Researcher: The site on this target, the essential light chain of Dictyostelium discoideum myosin, mixes oily side chains with charged ones. How does a binder cover the first kind without stranding the second away from water?

The target sequence: MSASADQIQECFSIFDKDNDGKVSVEDIGACLRSLGKSPTMADIEALKTEIGAKEFDINTLKSIYKKPNIKTPQEQQKEMLDAFKALDKEGHGTIQGAELRQLLTTLGDYLSTAEVDELFKEISVDSTTGAVSYASLVNTIVSGYPLGGF

The starting minibinder, 91 residues long: GYANFRAALREVKEFFIEQMRKYERRYAEADPEDKRRIERVLEGLRNIYWSLMRMFASIIIVGEEPPPNALEMVRSVNRSVLKMADRWMNR

Here is the predicted structure of the unmutated complex.
Amino acid sequence: MSASADQIQECFSIFDKDNDGKVSVEDIGACLRSLGKSPTMADIEALKTEIGAKEFDINTLKSIYKKPNIKTPQEQQKEMLDAFKALDKEGHGTIQGAELRQLLTTLGDYLSTAEVDELFKEISVDSTTGAVSYASLVNTIVSGYPLGGF
Amino acid sequence: GYANFRAALREVKEFFIEQMRKYERRYAEADPEDKRRIERVLEGLRNIYWSLMRMFASIIIVGEEPPPNALEMVRSVNRSVLKMADRWMNR
């Protein structure tokens, strides 16, 4: 999934508050995230250093957006699946729902029981074993978590 | 470490829930032009929120060391989000 040139330009224009063709380097993270990228904090620090100025232009944003080292949701999907596979020595393809709820509580300290239950409606939990396909879990994370009752 | 990381996760979630609730309430009462503006704000909020949540989820699931300056990063992103929302509402 990649943003079109029009989407990149629109994002840039929103952060270009002075309409002078420049965006503050402090907004680079929000720009990339609004365009579907998930840079790490180290990625952001490296980008600010590479830019070497207080502001950047549209051509710089387009170049940064195309960098292969800034992860897409799909690349994050692969990393998370590999982590679950490393825990799944028997190759069942599952995680226990109780363990999943513990991870979700760590991920979102303020998720209510209703919000966790809403997420669980979108994934299959085996009613007998309590097992959850981690492929399904990771797909939900990558596709975006709806806030449910918000 | 972990305390800073958990505080960052809490602060980003509190901020985005508050912003989403604010704009959803305004959407219910808005005229058609403002509804369109608010839809763009909500789209931006969702995109940025899920980008942050994917990053946090990846750190937790992969088992990486929590970044030391997570809270400062979140606060910076939250300031950028307020700028974004204001810009959409004034277009």

Modeller: Its second helix runs across target A30, R33 and S34 toward M80, F84 and I141. Its third meets target I14, D27 and M41, and its first reaches the target's tail. Every structure and binding effect here is computed, not measured. Each round is compared with the incumbent, the best design so far.

Researcher: Would the binder replacement I48Q tighten or loosen the grip on the target?

Modeller: Loosen it greatly, by prediction. In helix 2, I48 lies against target A30, R33 and S34, and with glutamine no reliable pose emerges. In these surroundings, a polar amide may not repay the cost of shedding its water. The start remains the incumbent.

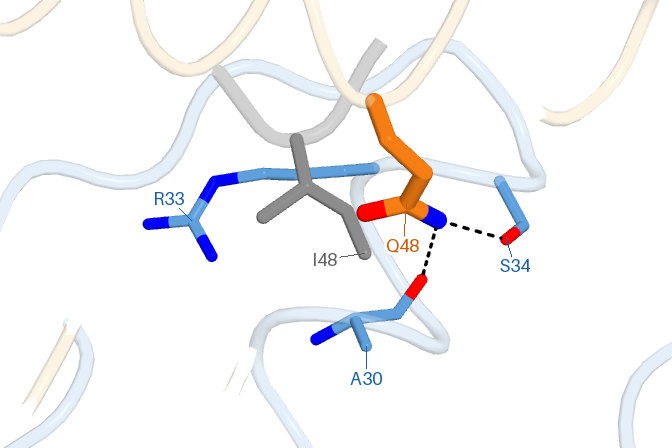
Binder replacement I48Q beside target A30, R33 and S34, with the old side chain gray, the new one orange and target residues blue. Each close-up shows one of several predicted models, with close polar atoms joined by dashes; the text goes by what most predictions agree on, which may be fewer bonds.

Researcher: Would you expect R54D to loosen the binder's hold?

Modeller: Yes, the predicted hold loosens sharply, so R54 stays. From helix 2 it hydrogen-bonds to target S38 and rests against P73, I141 and V142. The aspartate variant cannot be placed with confidence, plausibly because a short acid has neither arginine's reach nor its hydrogen-bond donors.

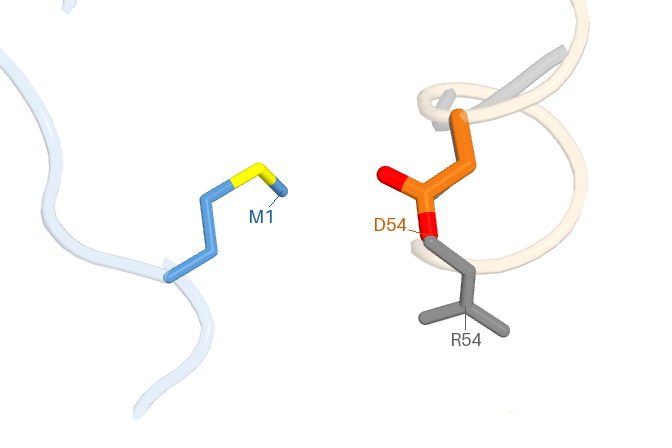
R54D with target M1, the old binder overlaid on the new pose.

Researcher: If the incumbent acquires E24M, which way does binding move?

Modeller: Probably nowhere; the prediction stays flat and E24 remains. This helix 1 glutamate grazes target F150, whereas methionine settles against the ring. Contacts elsewhere come and go, with no evident net benefit.

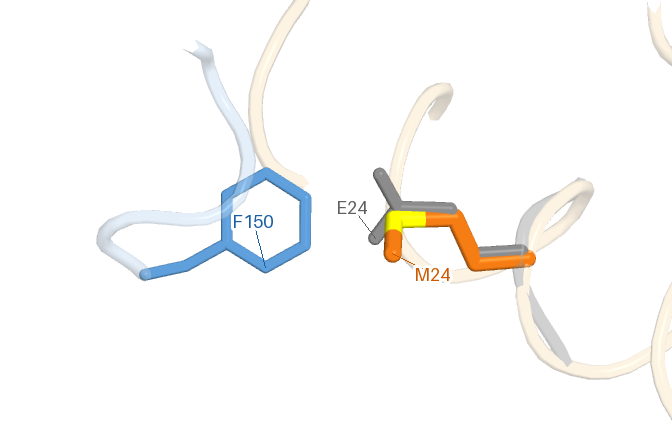
E24M with target F150, the old binder overlaid on the new pose.

Researcher: Would K13R tighten or loosen the grip?

Modeller: Likely neither, as modelled, so it is not kept. Lysine in helix 1 brushes target E115, and arginine brushes E118. Both offer a positive charge at the edge of an acidic patch, which may make them interchangeable.

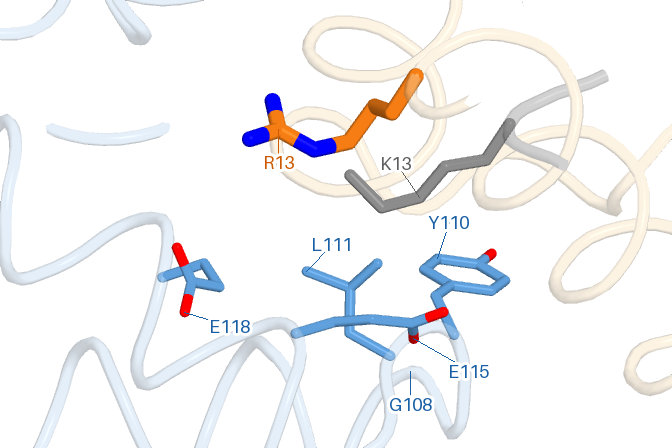
K13R with target G108, Y110, L111, E115 and E118.

Researcher: Would you expect R10L+E24Y+Y49I to loosen the hold?

Modeller: Yes, the predicted loss is large, and the set is dropped. In helix 1, R10 has no steady partner and E24 only skims target F150, while Y49 in helix 2 leans on target L147. The variant has no dependable pose. Losing the Y49 ring could matter, but no replacement can be blamed individually.

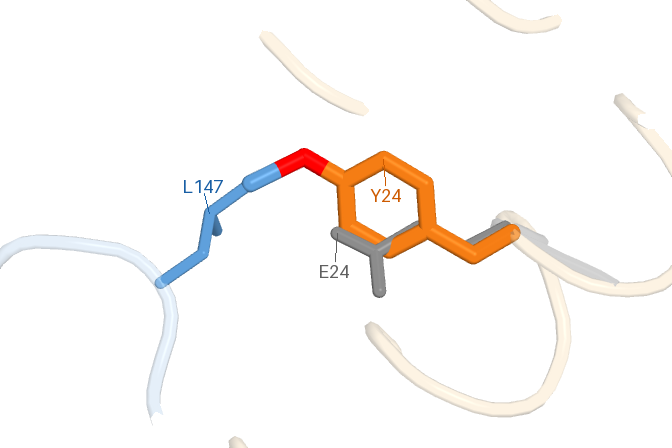
E24Y with target L147, the old binder overlaid on the new pose.

Researcher: Suppose the incumbent takes E24Q. Where does binding go?

Modeller: Probably nowhere, by prediction, and the incumbent stands. Glutamine makes fuller contact with target F150 than glutamate does, as methionine did. Apparently removing this charge and touching that ring is not enough to help.

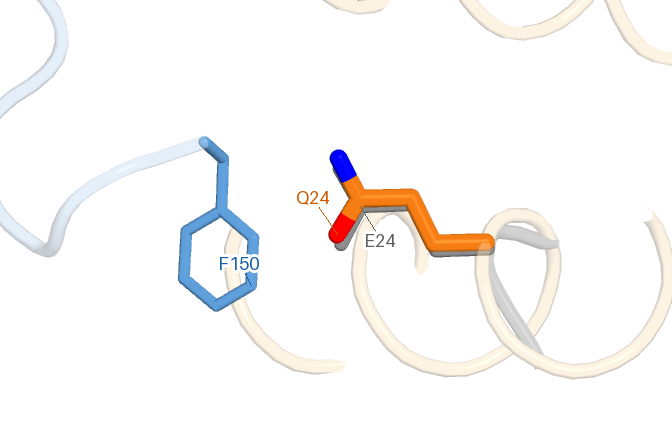
E24Q with target F150, the old binder overlaid on the new pose.

Researcher: Would I48W+S58K+M84F tighten or loosen the grip?

Modeller: Loosen it severely in the prediction, leaving no trustworthy pose, so none is kept. Binder I48 sits against target A30, R33 and S34; S58 skirts target Q76, E79 and M80; and M84, in helix 3, covers target I14 and F15. Each replacement adds bulk, so crowding is plausible, though its source is unresolved.

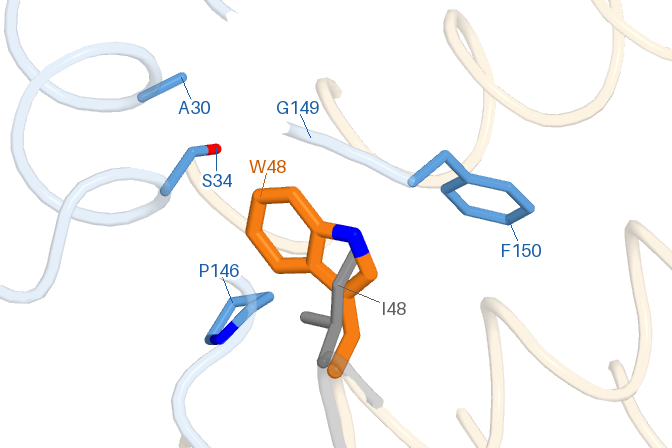
I48W with target A30, S34, P146, G149 and F150, the old binder overlaid on the new pose.

Researcher: Would you expect L9Y to loosen the hold?

Modeller: No, it tightens the predicted hold and joins the incumbent. L9 in helix 1 has no lasting target contact, whereas tyrosine reaches target L111 and E115. The longer aromatic side chain seems to extend the interface, even as binder W50 loses touch with target Y145.

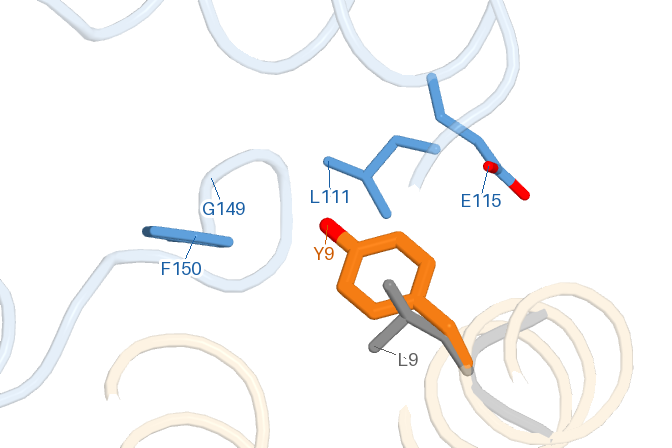
L9Y with target L111, E115, G149 and F150, the old binder overlaid on the new pose.

Researcher: If that incumbent acquires R54L+I61L+E64I, which way does binding move?

Modeller: Downward, as computed, so the set is discarded. Leucine at 54 still meets target P73 and V142 but loses the hydrogen bond to S38. Leucine at 61 keeps target F84 and trades M80 for L137, V138 and I141. In the binder's loop, position 64 loses its backbone hydrogen bond to target Y110. The pose shifts, and the new oily contacts may not make up for the lost polar ones.

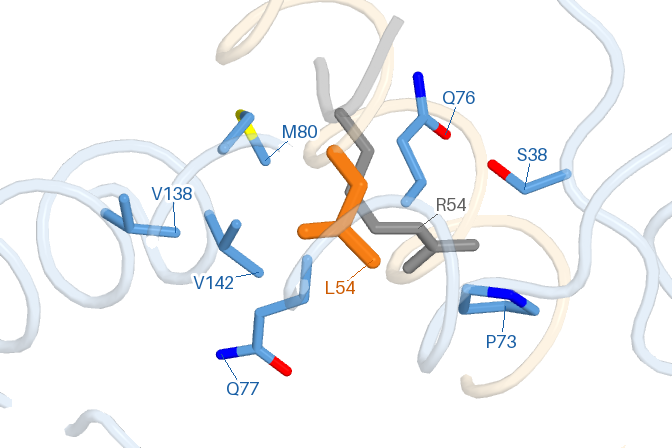
R54L with target S38, P73, Q76, Q77, M80, V138 and V142.

Researcher: Would Y2P tighten or loosen the grip?

Modeller: Probably loosen it, though the prediction is uncertain. Y2, early in helix 1, hydrogen-bonds to the backbone of target G108 and lies along G108, D109 and Y110. Proline retains only Y110, and its inability to donate a hydrogen bond may be the cost. Y2 stays.

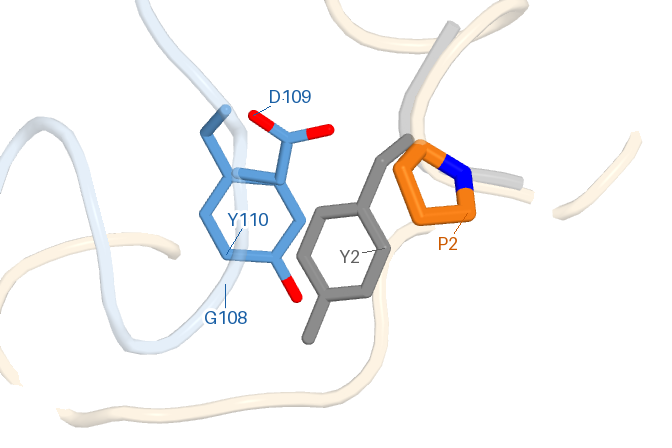
Y2P with target G108, D109 and Y110.

Researcher: Would you expect R87N to loosen the hold?

Modeller: Yes, the modelled hold is far weaker, so R87 stays. From helix 3, it hydrogen-bonds to the backbone of target S13, I14 and D16 and lies against I14 and K17. Asparagine bonds to target E10 instead, the pose shifts, and binder R40 loses its salt bridge to E10. Arginine's length and spread of donors likely anchor this end.

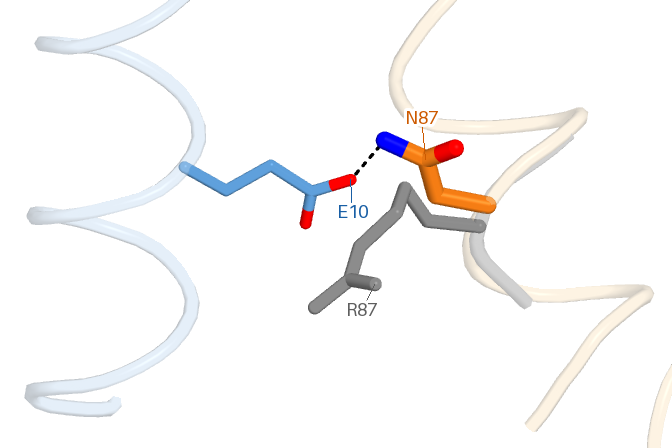
R87N with target E10, the old binder overlaid on the new pose.

Researcher: Suppose the incumbent takes I48Q+A57F+V77E. Where does binding go?

Modeller: Upward, by prediction, and all three are carried forward. Where isoleucine only nestled, Q48 hydrogen-bonds to target R33, S34 and the backbone of A30. In helix 2, A57 touches target I141 and F150, while phenylalanine spans L104, L111, I141 and Y145. In helix 3, V77 hardly reaches target R33, but glutamate forms a salt bridge with it.

Researcher: How does that square with I48Q alone?

Modeller: Context evidently matters. E77 may complete a polar network around target R33 that suits glutamine, or F57 may bury enough oily surface to offset a penalty. This round cannot apportion the credit.

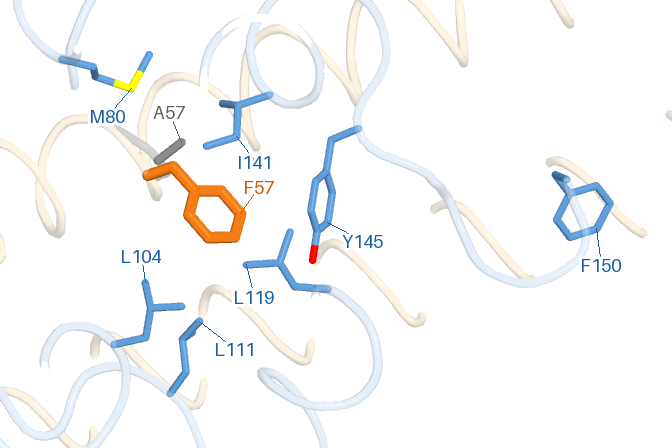
A57F with target M80, L104, L111, L119, I141, Y145 and F150.

Researcher: Would R6V+S51T+S80R tighten or loosen the grip?

Modeller: Loosen it greatly, as modelled, with a different pose, so the incumbent stands. R6 in helix 1 salt-bridges target D109, while valine merely touches E115 and E118. Threonine at 51 keeps serine's contact with target R33 and adds P39, T40 and M41. In helix 3, S80 hydrogen-bonds to target D27; arginine pairs with E26 instead but approaches the positive K48. The lost bridge and that repulsion could both contribute.

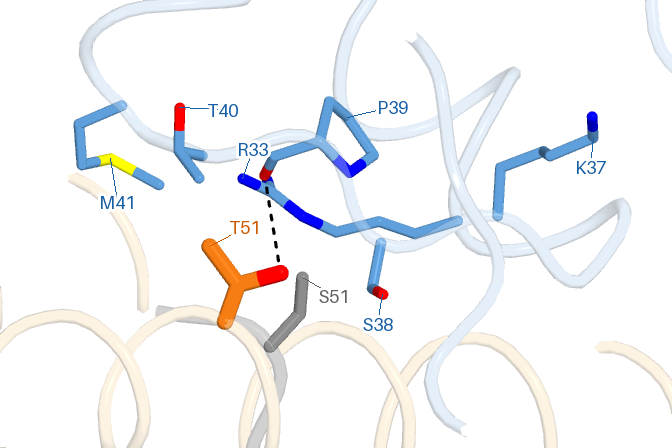
S51T with target R33, K37, S38, P39, T40 and M41.

Researcher: Would you expect I17V to loosen the hold?

Modeller: No, the predicted hold is essentially unchanged, and I17 stays. Isoleucine in helix 1 touches target L147, and valine touches L147 and F150. The target's tail seems to accommodate either branched, oily side chain.

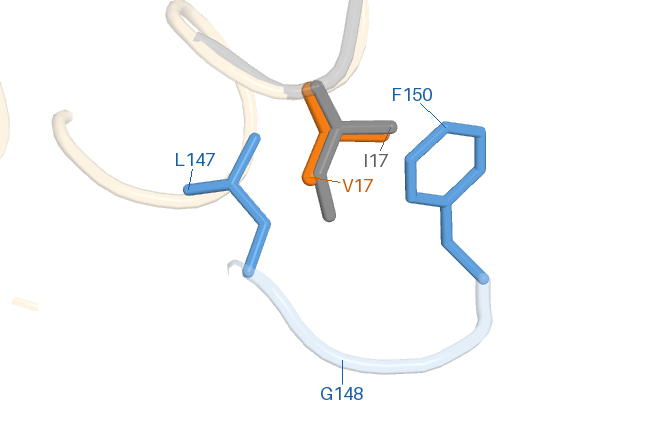
I17V with target L147, G148 and F150.

Researcher: If the incumbent acquires Y2N, which way does binding move?

Modeller: Probably nowhere; computed binding is level, so Y2 remains. Tyrosine here lies along target G108, D109 and Y110. Asparagine covers less but hydrogen-bonds to the backbone of G108 and D109, perhaps compensating in a way proline cannot.

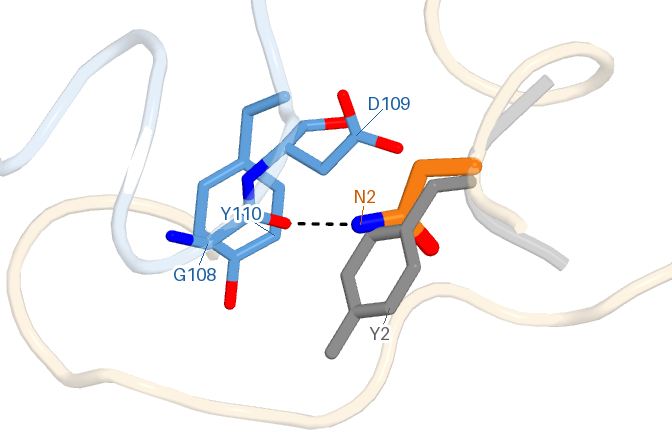
Y2N with target G108, D109 and Y110.

Researcher: Would L52Q tighten or loosen the grip?

Modeller: Tighten it, by prediction, and it is kept. Both side chains rest on target R33 from helix 2, so that contact does not explain the gain. Nearby, binder S51 gains hydrogen bonds to target R33 and the backbone of K37, while binder Q48 loses its bond to R33. A polar neighbor may suit that charged spot better.

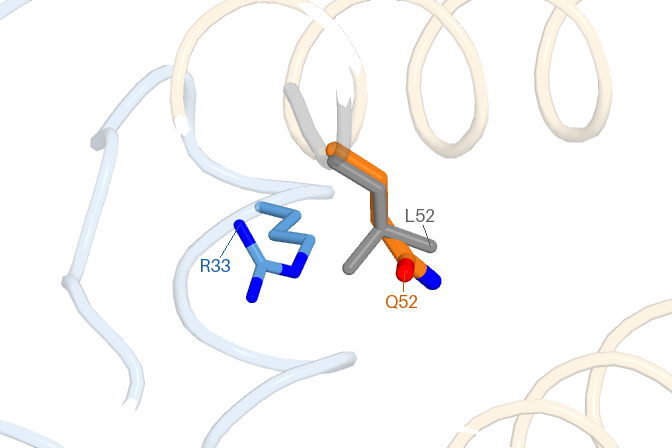
L52Q with target R33.

Researcher: Which design comes out best overall?

Modeller: The one carrying L9Y+I48Q+L52Q+A57F+V77E, with a confidently modelled interface and far better predicted binding than the start.

Its sequence: GYANFRAAYREVKEFFIEQMRKYERRYAEADPEDKRRIERVLEGLRNQYWSQMRMFFSIIIVGEEPPPNALEMVRSENRSVLKMADRWMNR

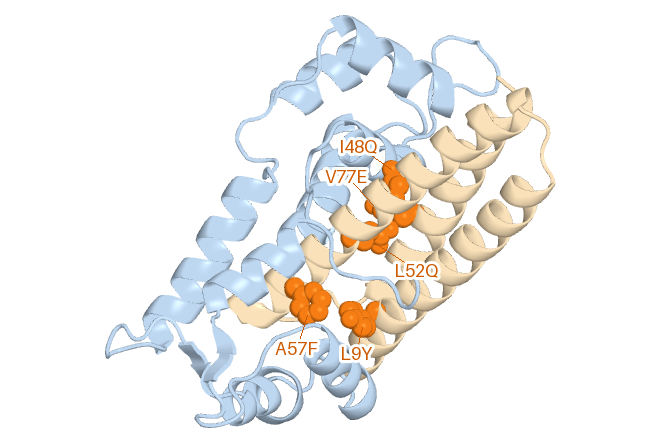
The whole final complex, with the target pale blue, the binder pale orange and side chains that differ from the start as orange spheres.

Researcher: What does this target want from a binder?

Modeller: The predictions favor arginines at binder 54 and 87, reaching target S38 and the backbone around S13, and tyrosine at binder 9 against target L111 and E115. Around target R33 they favor a polar set, binder Q48, Q52 and E77, accompanied by F57 on the oily surface near target I141. Q48, F57 and E77 are supported only as a group.

Binder positions 13, 17 and 24 tolerate the single replacements tried, and position 2 seems to accept either a ring or a hydrogen-bonding amide. The predictions disfavor shortening the anchoring arginines, introducing Q48 alone, and probably proline at 2. They also warn against adding bulk at 48, 58 and 84 together, and against the combinations that remove binder Y49 or R6.